The target was ribosomal RNA large subunit methyltransferase H from Thermus, possibly a single domain of it.

Target sequence: MRLRVVAVGRPRLPYARLGVEEYAGRIGRYAPLEILFVREPGGLLPKAEGYRKVVLDEGGSLFTTAELYRVFRGWEGERVAFLVGGAEGHPQAVRERADLLLALSPLTLQHELALLVLLEQLYRLLTLRAGHPYHRP

Starting minibinder sequence: GSVFSFGGFTFNADSMSERARELLYEVMVLMRIFEERAKELSPDDEDGPEDVKLYKKILRAMAEEAKAAQ

This is the structural model for those sequences.
């Protein structure tokens, strides 16, 4: 599996920069990961060309970790791109091209926090795939 | 709101900036998410203590930003 995260805007908040760097390093032990930043939402789709597109959206599907893991395992061997919108969310055109609209929380997440939570979730999914026993069924 | 404490810092809900209020909301969200994930950790997970350290490091950084924005 090859992972790409495409986000509108680099994290500016110190906590988000810290968390993104730390989780990206951890993820890299388990799978190839690229994190790409674009200035505007119009840059998102070109960076996801040829990838299965998972668009982060408040109105998307909510999953438990176990449910999301089952979906994730179905993508084994694929190229998967996670698209993180800016402060104003995603344009409709991006949402319409989604292979999956994914919600990370029933709560509203600031876009830099959403990026951090996504990376934490990817790390957990990859550790589950690697057979780490830190999750209870 | 009134005066409350978080992360060893004191905040006044009546006088705090919008920026500090937003950061504290984000802290609450992240804490809820991390606490749920912590309940899923197995005693046998060799990476578990490192995960907890990272969560605490991030939460501490958020609390410090909220204090500075106050």
């Amino acid at each position: 599996m090859r992972l790409r995260v495409v986000a509108v805007g680099r994290p500016r908040l110190p906590y988000a920069r810290l968390g993104v760097e730390e989780y990206a390093g951890r993820i890299g032990r388990y799978a190839p990961l690229e994190i790409l930043f674009v200035r505007e939402p119009g840059g998102l789709l070109p960076k996801a060309e040829g990838y299965r597109k998972v668009v982060l959206d408040e109105g998307g599907s909510l999953f438990t970790t176990a449910e999301l893991y089952r979906v994730f395992r179905g993508w084994e061997g694929e190229r998967v791109a996670f698209l993180v919108g800016g402060a104003e969310g995603h344009p409709q055109a991006v949402r319409e091209r989604a292979d999956l609209l994914l919600a990370l929380s029933p709560l509203t997440l600031q876009h830099e926090l959403a990026l951090l939570v996504l990376l934490e979730q990817l790390y957990r999914l990859l550790t589950l795939r690697a057979g780490h026993p830190y999750h209870r069924p | 709101g009134s005066v409350f404490s978080f992360g060893g810092f004191t905040f006044n809900a009546d006088s705090m900036s919008e920026r500090a209020r937003e950061l504290l909301y984000e802290v609450m969200v992240l804490m809820r998410i991390f606490e749920e994930r912590a309940k899923e950790l197995s005693p046998d997970d060799e990476d578990g203590p490192e995960d907890v350290k990272l969560y605490k490091k991030i939460l501490r950084a958020m609390a410090e930003e909220a204090k500075a924005a106050q």

All structures and effects on binding were computed, and none was measured.

The first design made the swaps F34H and R37S in the binder's first helix. Their original contacts were unknown because the starting binder could not be placed reliably on the target. The pair was computed to be unfavorable. The variant's placement was equally uncertain, leaving no structural explanation, and the starting sequence remained the baseline.

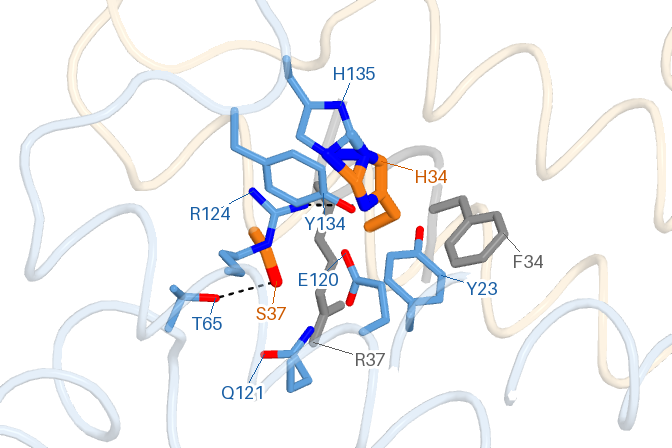
F34H and R37S near target E120, Q121 and R124, with old side chains gray, new ones orange and target residues blue. Each close-up shows one of several predicted models, with close polar atoms joined by dashes; the discussion ignores those that don't recur across predictions.

K39R, in the first helix, was paired with L41F in the following loop, again at positions with no established contacts. These swaps were expected to hurt binding and were dropped. No dependable complex emerged to show why.

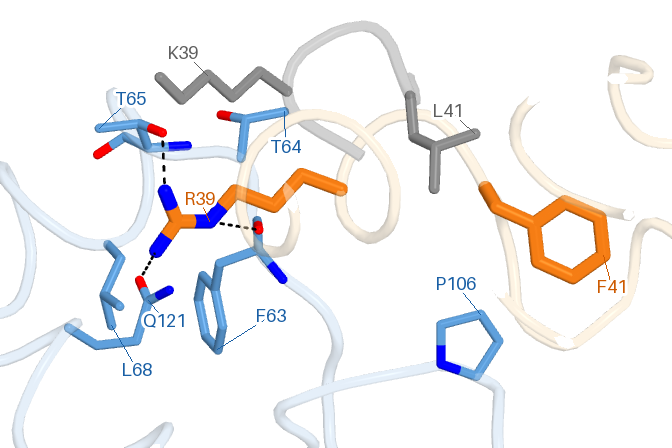
K39R and L41F near target F63, T64 and T65, with the old binder superposed on the new pose.

Y55W enlarged an aromatic residue in the second helix whose partners were still undefined. It was computed to be favorable and became the baseline. The binder now had a credible position, with W55 hydrogen-bonded to target Y23, and the larger ring may have helped settle the helix there.

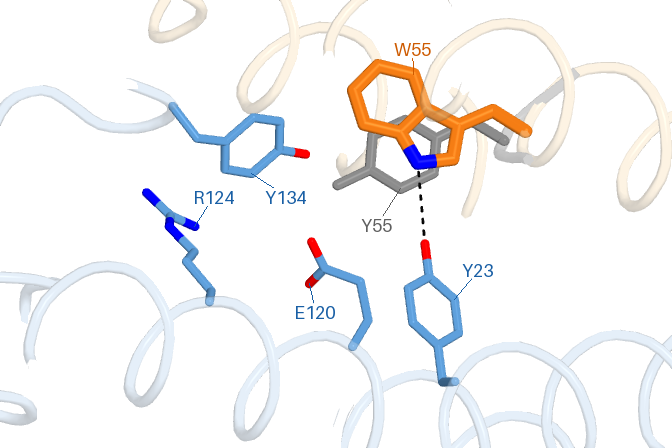
Y55W with target Y23, E120, R124 and Y134.

R37H and M62N came next. Binder R37 had formed a salt bridge with target E120 while lying against the like-charged R124, and binder M62 had rested on target Y15. The pair was expected to hurt greatly and was discarded. The binder could no longer be placed with confidence, perhaps from losing the charge pair, the nonpolar contact or both.

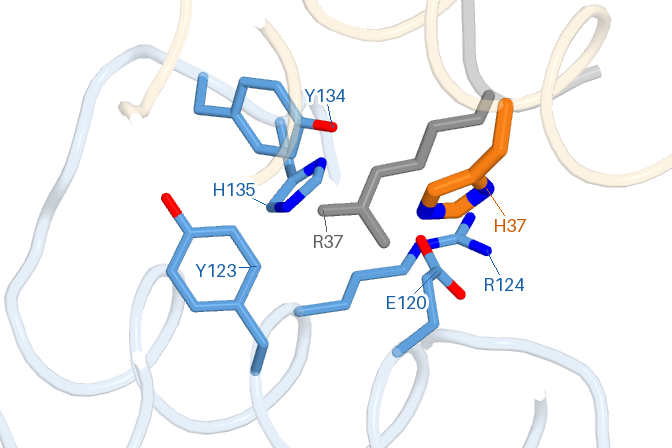
R37H near target E120, Y123 and R124, with the variant superposed on the earlier pose.

L41V and E65Q altered a loop leucine that touched target Y134 and hydrogen-bonded through its backbone to R136, and a second-helix glutamate beside target P14. The computed effect was neutral, so the baseline stood. V41 kept only the Y134 contact, while Q65 added target L13 and a hydrogen bond to the Y15 backbone. Gains and losses may have canceled.

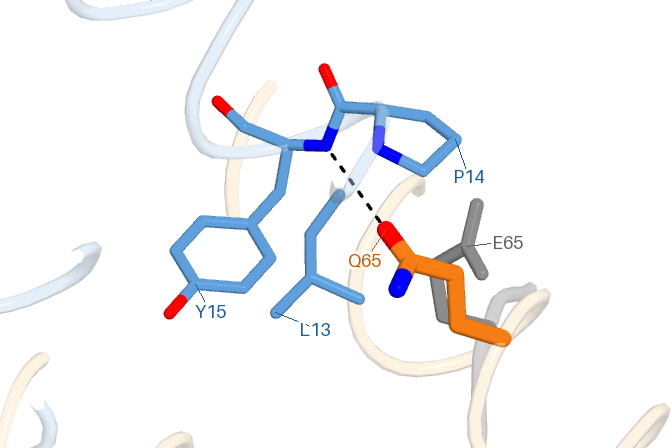
E65Q with target L13, P14 and Y15.

In the design with Y25F and L54I, the tyrosine had only grazed target L107 and T108, and the leucine had lain against target E22 and Y23. The combination was computed to be unfavorable and was not kept. Its placement was unreliable, so the missing hydroxyl and the β-branched isoleucine both remained possible causes.

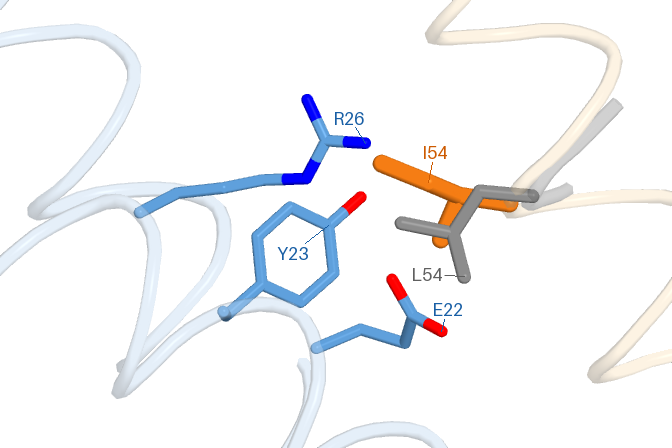
L54I with target E22, Y23 and R26.

A61T and E65D changed second-helix residues touching target Y15 and P14, respectively. Together they were expected to help, and both entered the baseline. T61 reached P14 as well as Y15, and D65 stayed on P14, although binder I58 lost target L18. Threonine's extra bulk may have fitted this patch better, but neither swap was tested alone.

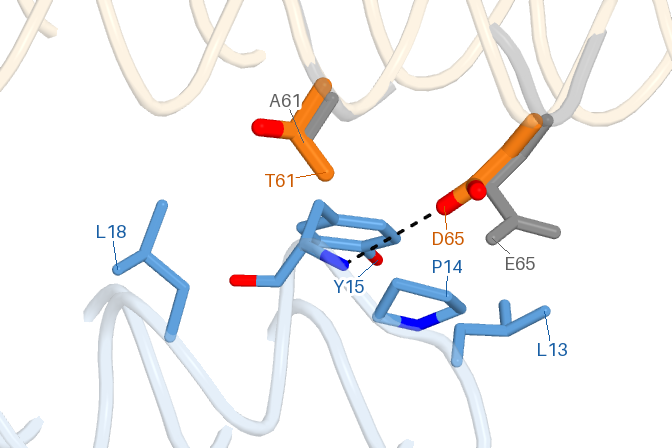
A61T and E65D with target L13, P14, Y15 and L18.

R37Q, made alone, replaced the arginine that formed a salt bridge with target E120 and a hydrogen bond with Q121. It was computed to be strongly unfavorable and was rejected. The complex became poorly defined, suggesting that a shorter, neutral amide could not replace the long cation at E120.

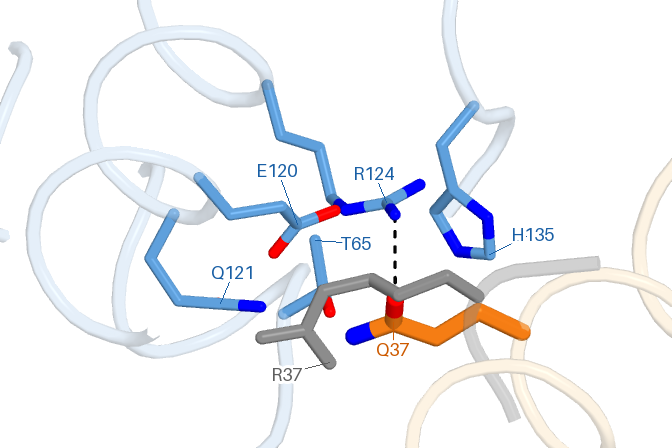
R37Q with target E120, Q121 and R124.

E26Q and D47Q each removed a negative charge. Binder E26 had hydrogen-bonded to target Y15 and touched Q110 and L113, whereas binder D47 had no consistent partner. The design was expected to help and was carried forward. Q26 kept its packing but bonded to the target Q110 backbone, and Q47 met target H132. An amide can donate hydrogen bonds, unlike a carboxylate, which may have been useful at position 26.

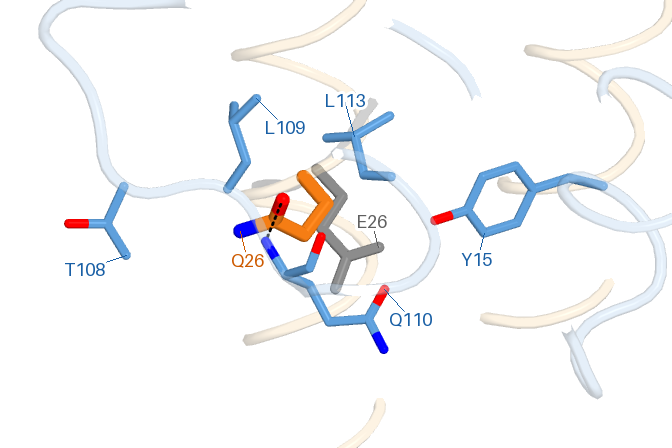
E26Q with target Y15, Q110 and L113.

R19I and E40W lay at opposite ends of the first helix. R19 had brushed target L13, while E40 had made a hydrogen bond to target T65, a salt bridge to R124 and a backbone pairing with R136. A strongly unfavorable effect was computed, and neither swap was retained. Both new residues lacked stable partners, and binder R37 lost its packing against target E120. The bulky indole may have dislodged this end of the helix.

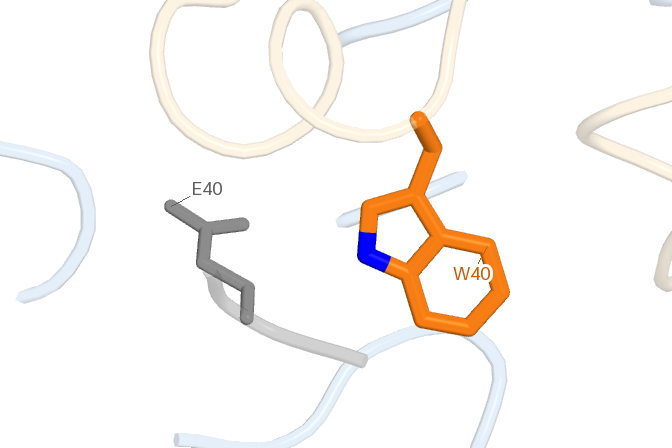
E40W, with the old binder superposed on the new pose and no target residue near enough to draw.

M62F substituted a ring for the methionine on target Y15. It was expected to make little difference, and methionine stayed. F62 touched the same tyrosine amid small shifts elsewhere, so either nonpolar side chain seemed adequate.

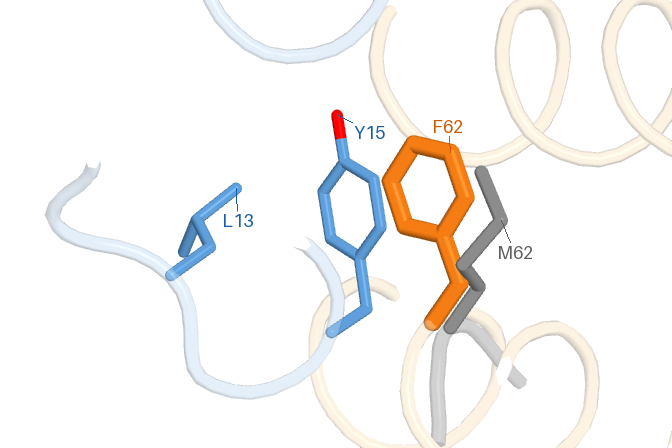
M62F with target L13 and Y15.

E40K reversed the charge of the residue bonded to target T65, R124 and R136. Alongside it, D45S shortened a loop residue that touched target P133 and Y134 and bonded to the latter's backbone. The pair was computed to be neutral and was not adopted. K40 kept only the backbone pairing with R136, and S45 only the Y134 packing. The E40 salt bridge therefore appeared dispensable.

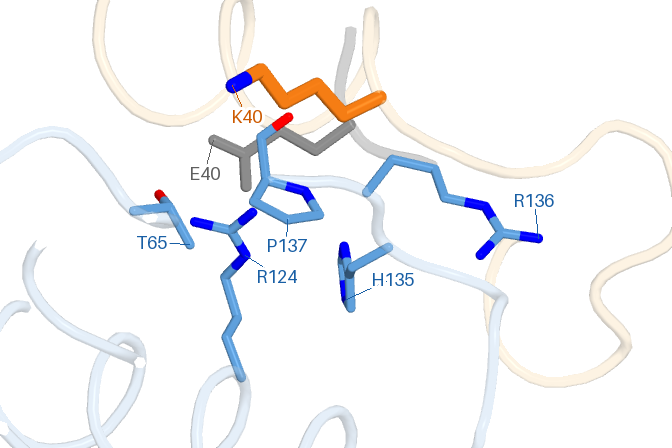
E40K with target T65, R124 and R136.

G7E changed a loop glycine with no regular target contact, and Q47H changed the glutamine against target H132. This design was computed to be favorable and replaced the baseline. E7 made no lasting contact and H47 remained on H132. Binder E40 gained target Y134 and a backbone bond with H135, and binder S42 gained P133. Better seating against this target loop may explain the result, though the responsible swap was unclear.

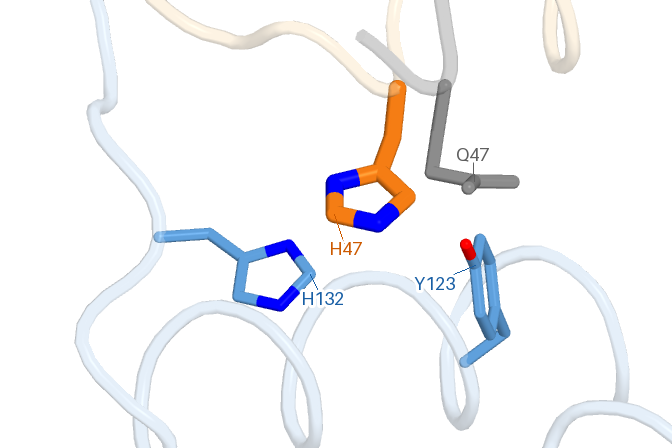
Q47H with target Y123 and H132.

F34Q, D44E and D65Y were introduced together. F34 had lightly touched target E120, D44 had lain on target P133, and D65 had contacted target P14 and bonded to the Y15 backbone. The set was expected to hurt severely and was abandoned. Q34 still only skimmed E120, E44 left P133, and Y65 kept P14 without the hydrogen bond. Binder E40 and S42 also lost target Y134, so weakening at both ends of the interface was plausible.

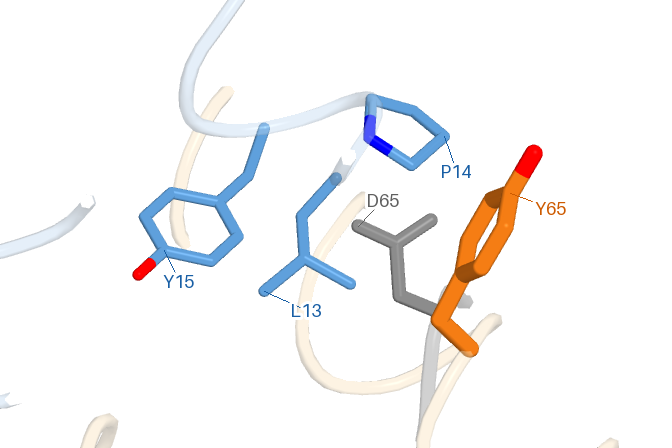
D65Y with target L13, P14 and Y15.

Another design combined V29I, R37Q and K39A in the first helix. The original residues had contacted target L107 and L113 (V29), E120 and Q121 (R37), and P137 (K39). It was computed to be highly unfavorable, leaving the baseline unchanged. I29 added target L109, A39 lost contact, and Q37 touched target R124 and offered E120 a hydrogen bond instead of a salt bridge. Given the effect of R37Q alone, that swap was the likeliest cause.

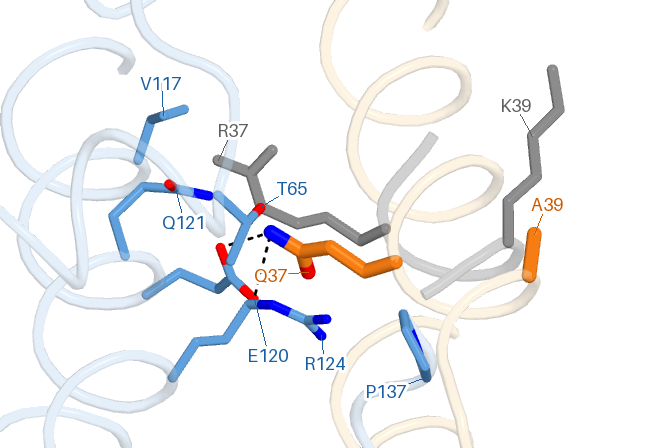
R37Q and K39A with target E120, Q121, R124 and P137.

L30I, W55Y and M62A altered residues that met target L113, Y23 and Y15, respectively. The three were jointly expected to help and formed the new baseline. I30 spanned target L113 and Y15, A62 still reached Y15, and the restored Y55 hydrogen-bonded to target E120 and R124. New hydrogen bonds also joined binder Y25 to the target T108 backbone, the binder E50 backbone to target R26, and binder D51 to target Y123. Since tryptophan had earlier outperformed tyrosine, the preferred ring probably depended on the surrounding residues.

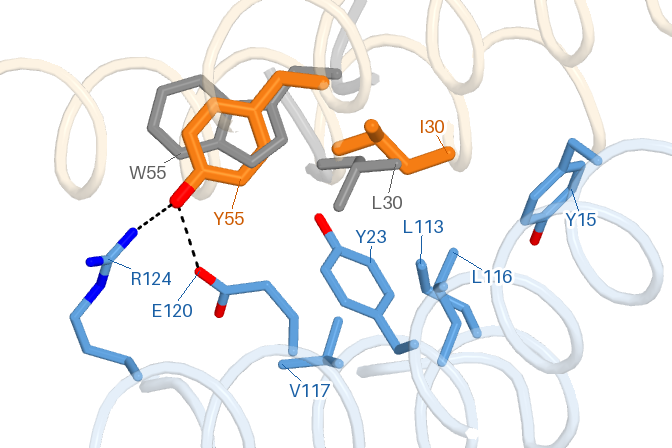
L30I and W55Y with target Y15, Y23, L113, E120 and R124.

I33Y and H47Q replaced residues resting on target V117 and H132. No appreciable change was computed, and the baseline was kept. Y33 retained V117 and hydrogen-bonded to target E120 and Q121, while Q47 bonded to target Y123. Binder R37 lost target Q121 and moved near the positive R124, possibly offsetting these gains.

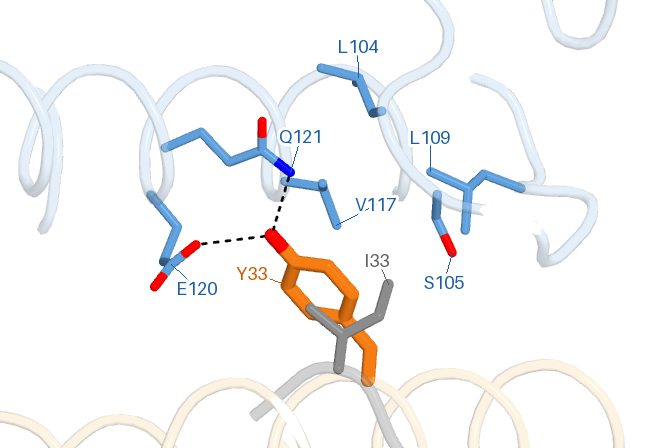
I33Y with target V117, E120 and Q121.

I33Y was then combined with R37Q and A62F, at positions contacting target V117, E120 and Q121, and Y15, respectively. This design was expected to hurt substantially and was set aside. Y33 again bonded to E120 and Q121, Q37 turned to target R124, and F62 stayed on Y15. The tyrosine's hydrogen bonds apparently could not make up for the missing salt bridge, although A62F may also have contributed.

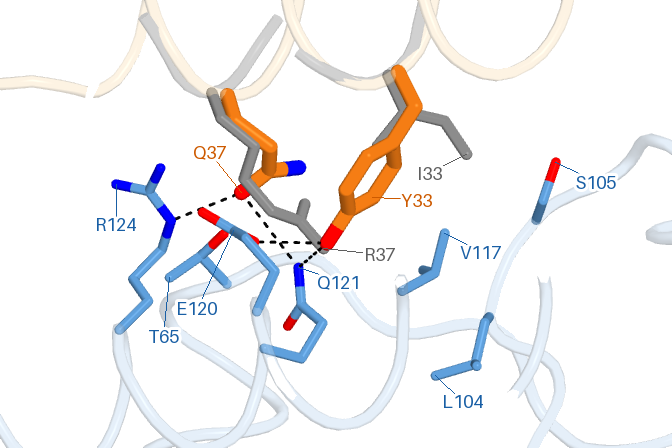
I33Y and R37Q with target V117, E120, Q121 and R124.

I33Y by itself replaced the isoleucine on target V117. Its computed effect was negligible, and isoleucine was retained. Y33 kept V117 and bonded to target E120 and Q121, but binder R37 lost Q121 and binder Y25 lost target T108. The swap seemed merely to trade polar contacts.

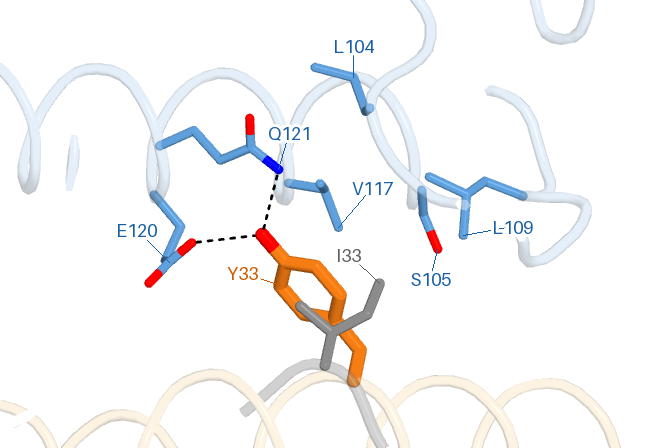
I33Y with target L109, V117, E120 and Q121.

The best design carried G7E, E26Q, L30I, D47H, A61T, M62A and E65D, with position 55 back at tyrosine. Its modelled interface was confident, and its predicted binding was far better than that of the start.

Final sequence: GSVFSFEGFTFNADSMSERARELLYQVMVIMRIFEERAKELSPDDEHGPEDVKLYKKILRTAAEDAKAAQ

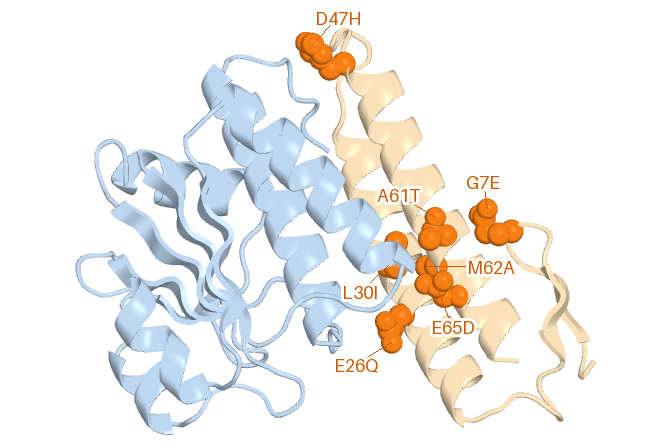
The final complex, with the target pale blue, the binder pale orange and side chains differing from the start as orange spheres.

The predictions most clearly favored arginine at binder position 37, paired with target E120. Every design that replaced it fared worse, even when other hydrogen bonds formed nearby. In the best model, nonpolar V29, I30 and I33 covered target L107, L113 and V117, while L54 and I58 lay around target Y23. Binder Q26, T61, A62 and D65 surrounded target Y15. Tyrosine at 55 bonded to target E120 and R124, and binder D51 supplied a negative charge for target R26 and R124. Binder E40, S42, D44, D45 and H47 followed the target loop from H132 to H135.

Extra bulk at 33 or 62 was tolerated without predicted benefit, as was lysine at 40. The predictions favored keeping the arginine and the nonpolar contacts, and argued for caution with tryptophan at 40, glutamine at 34, isoleucine at 54, asparagine at 62 and tyrosine at 65, although each of these was tested only alongside other swaps.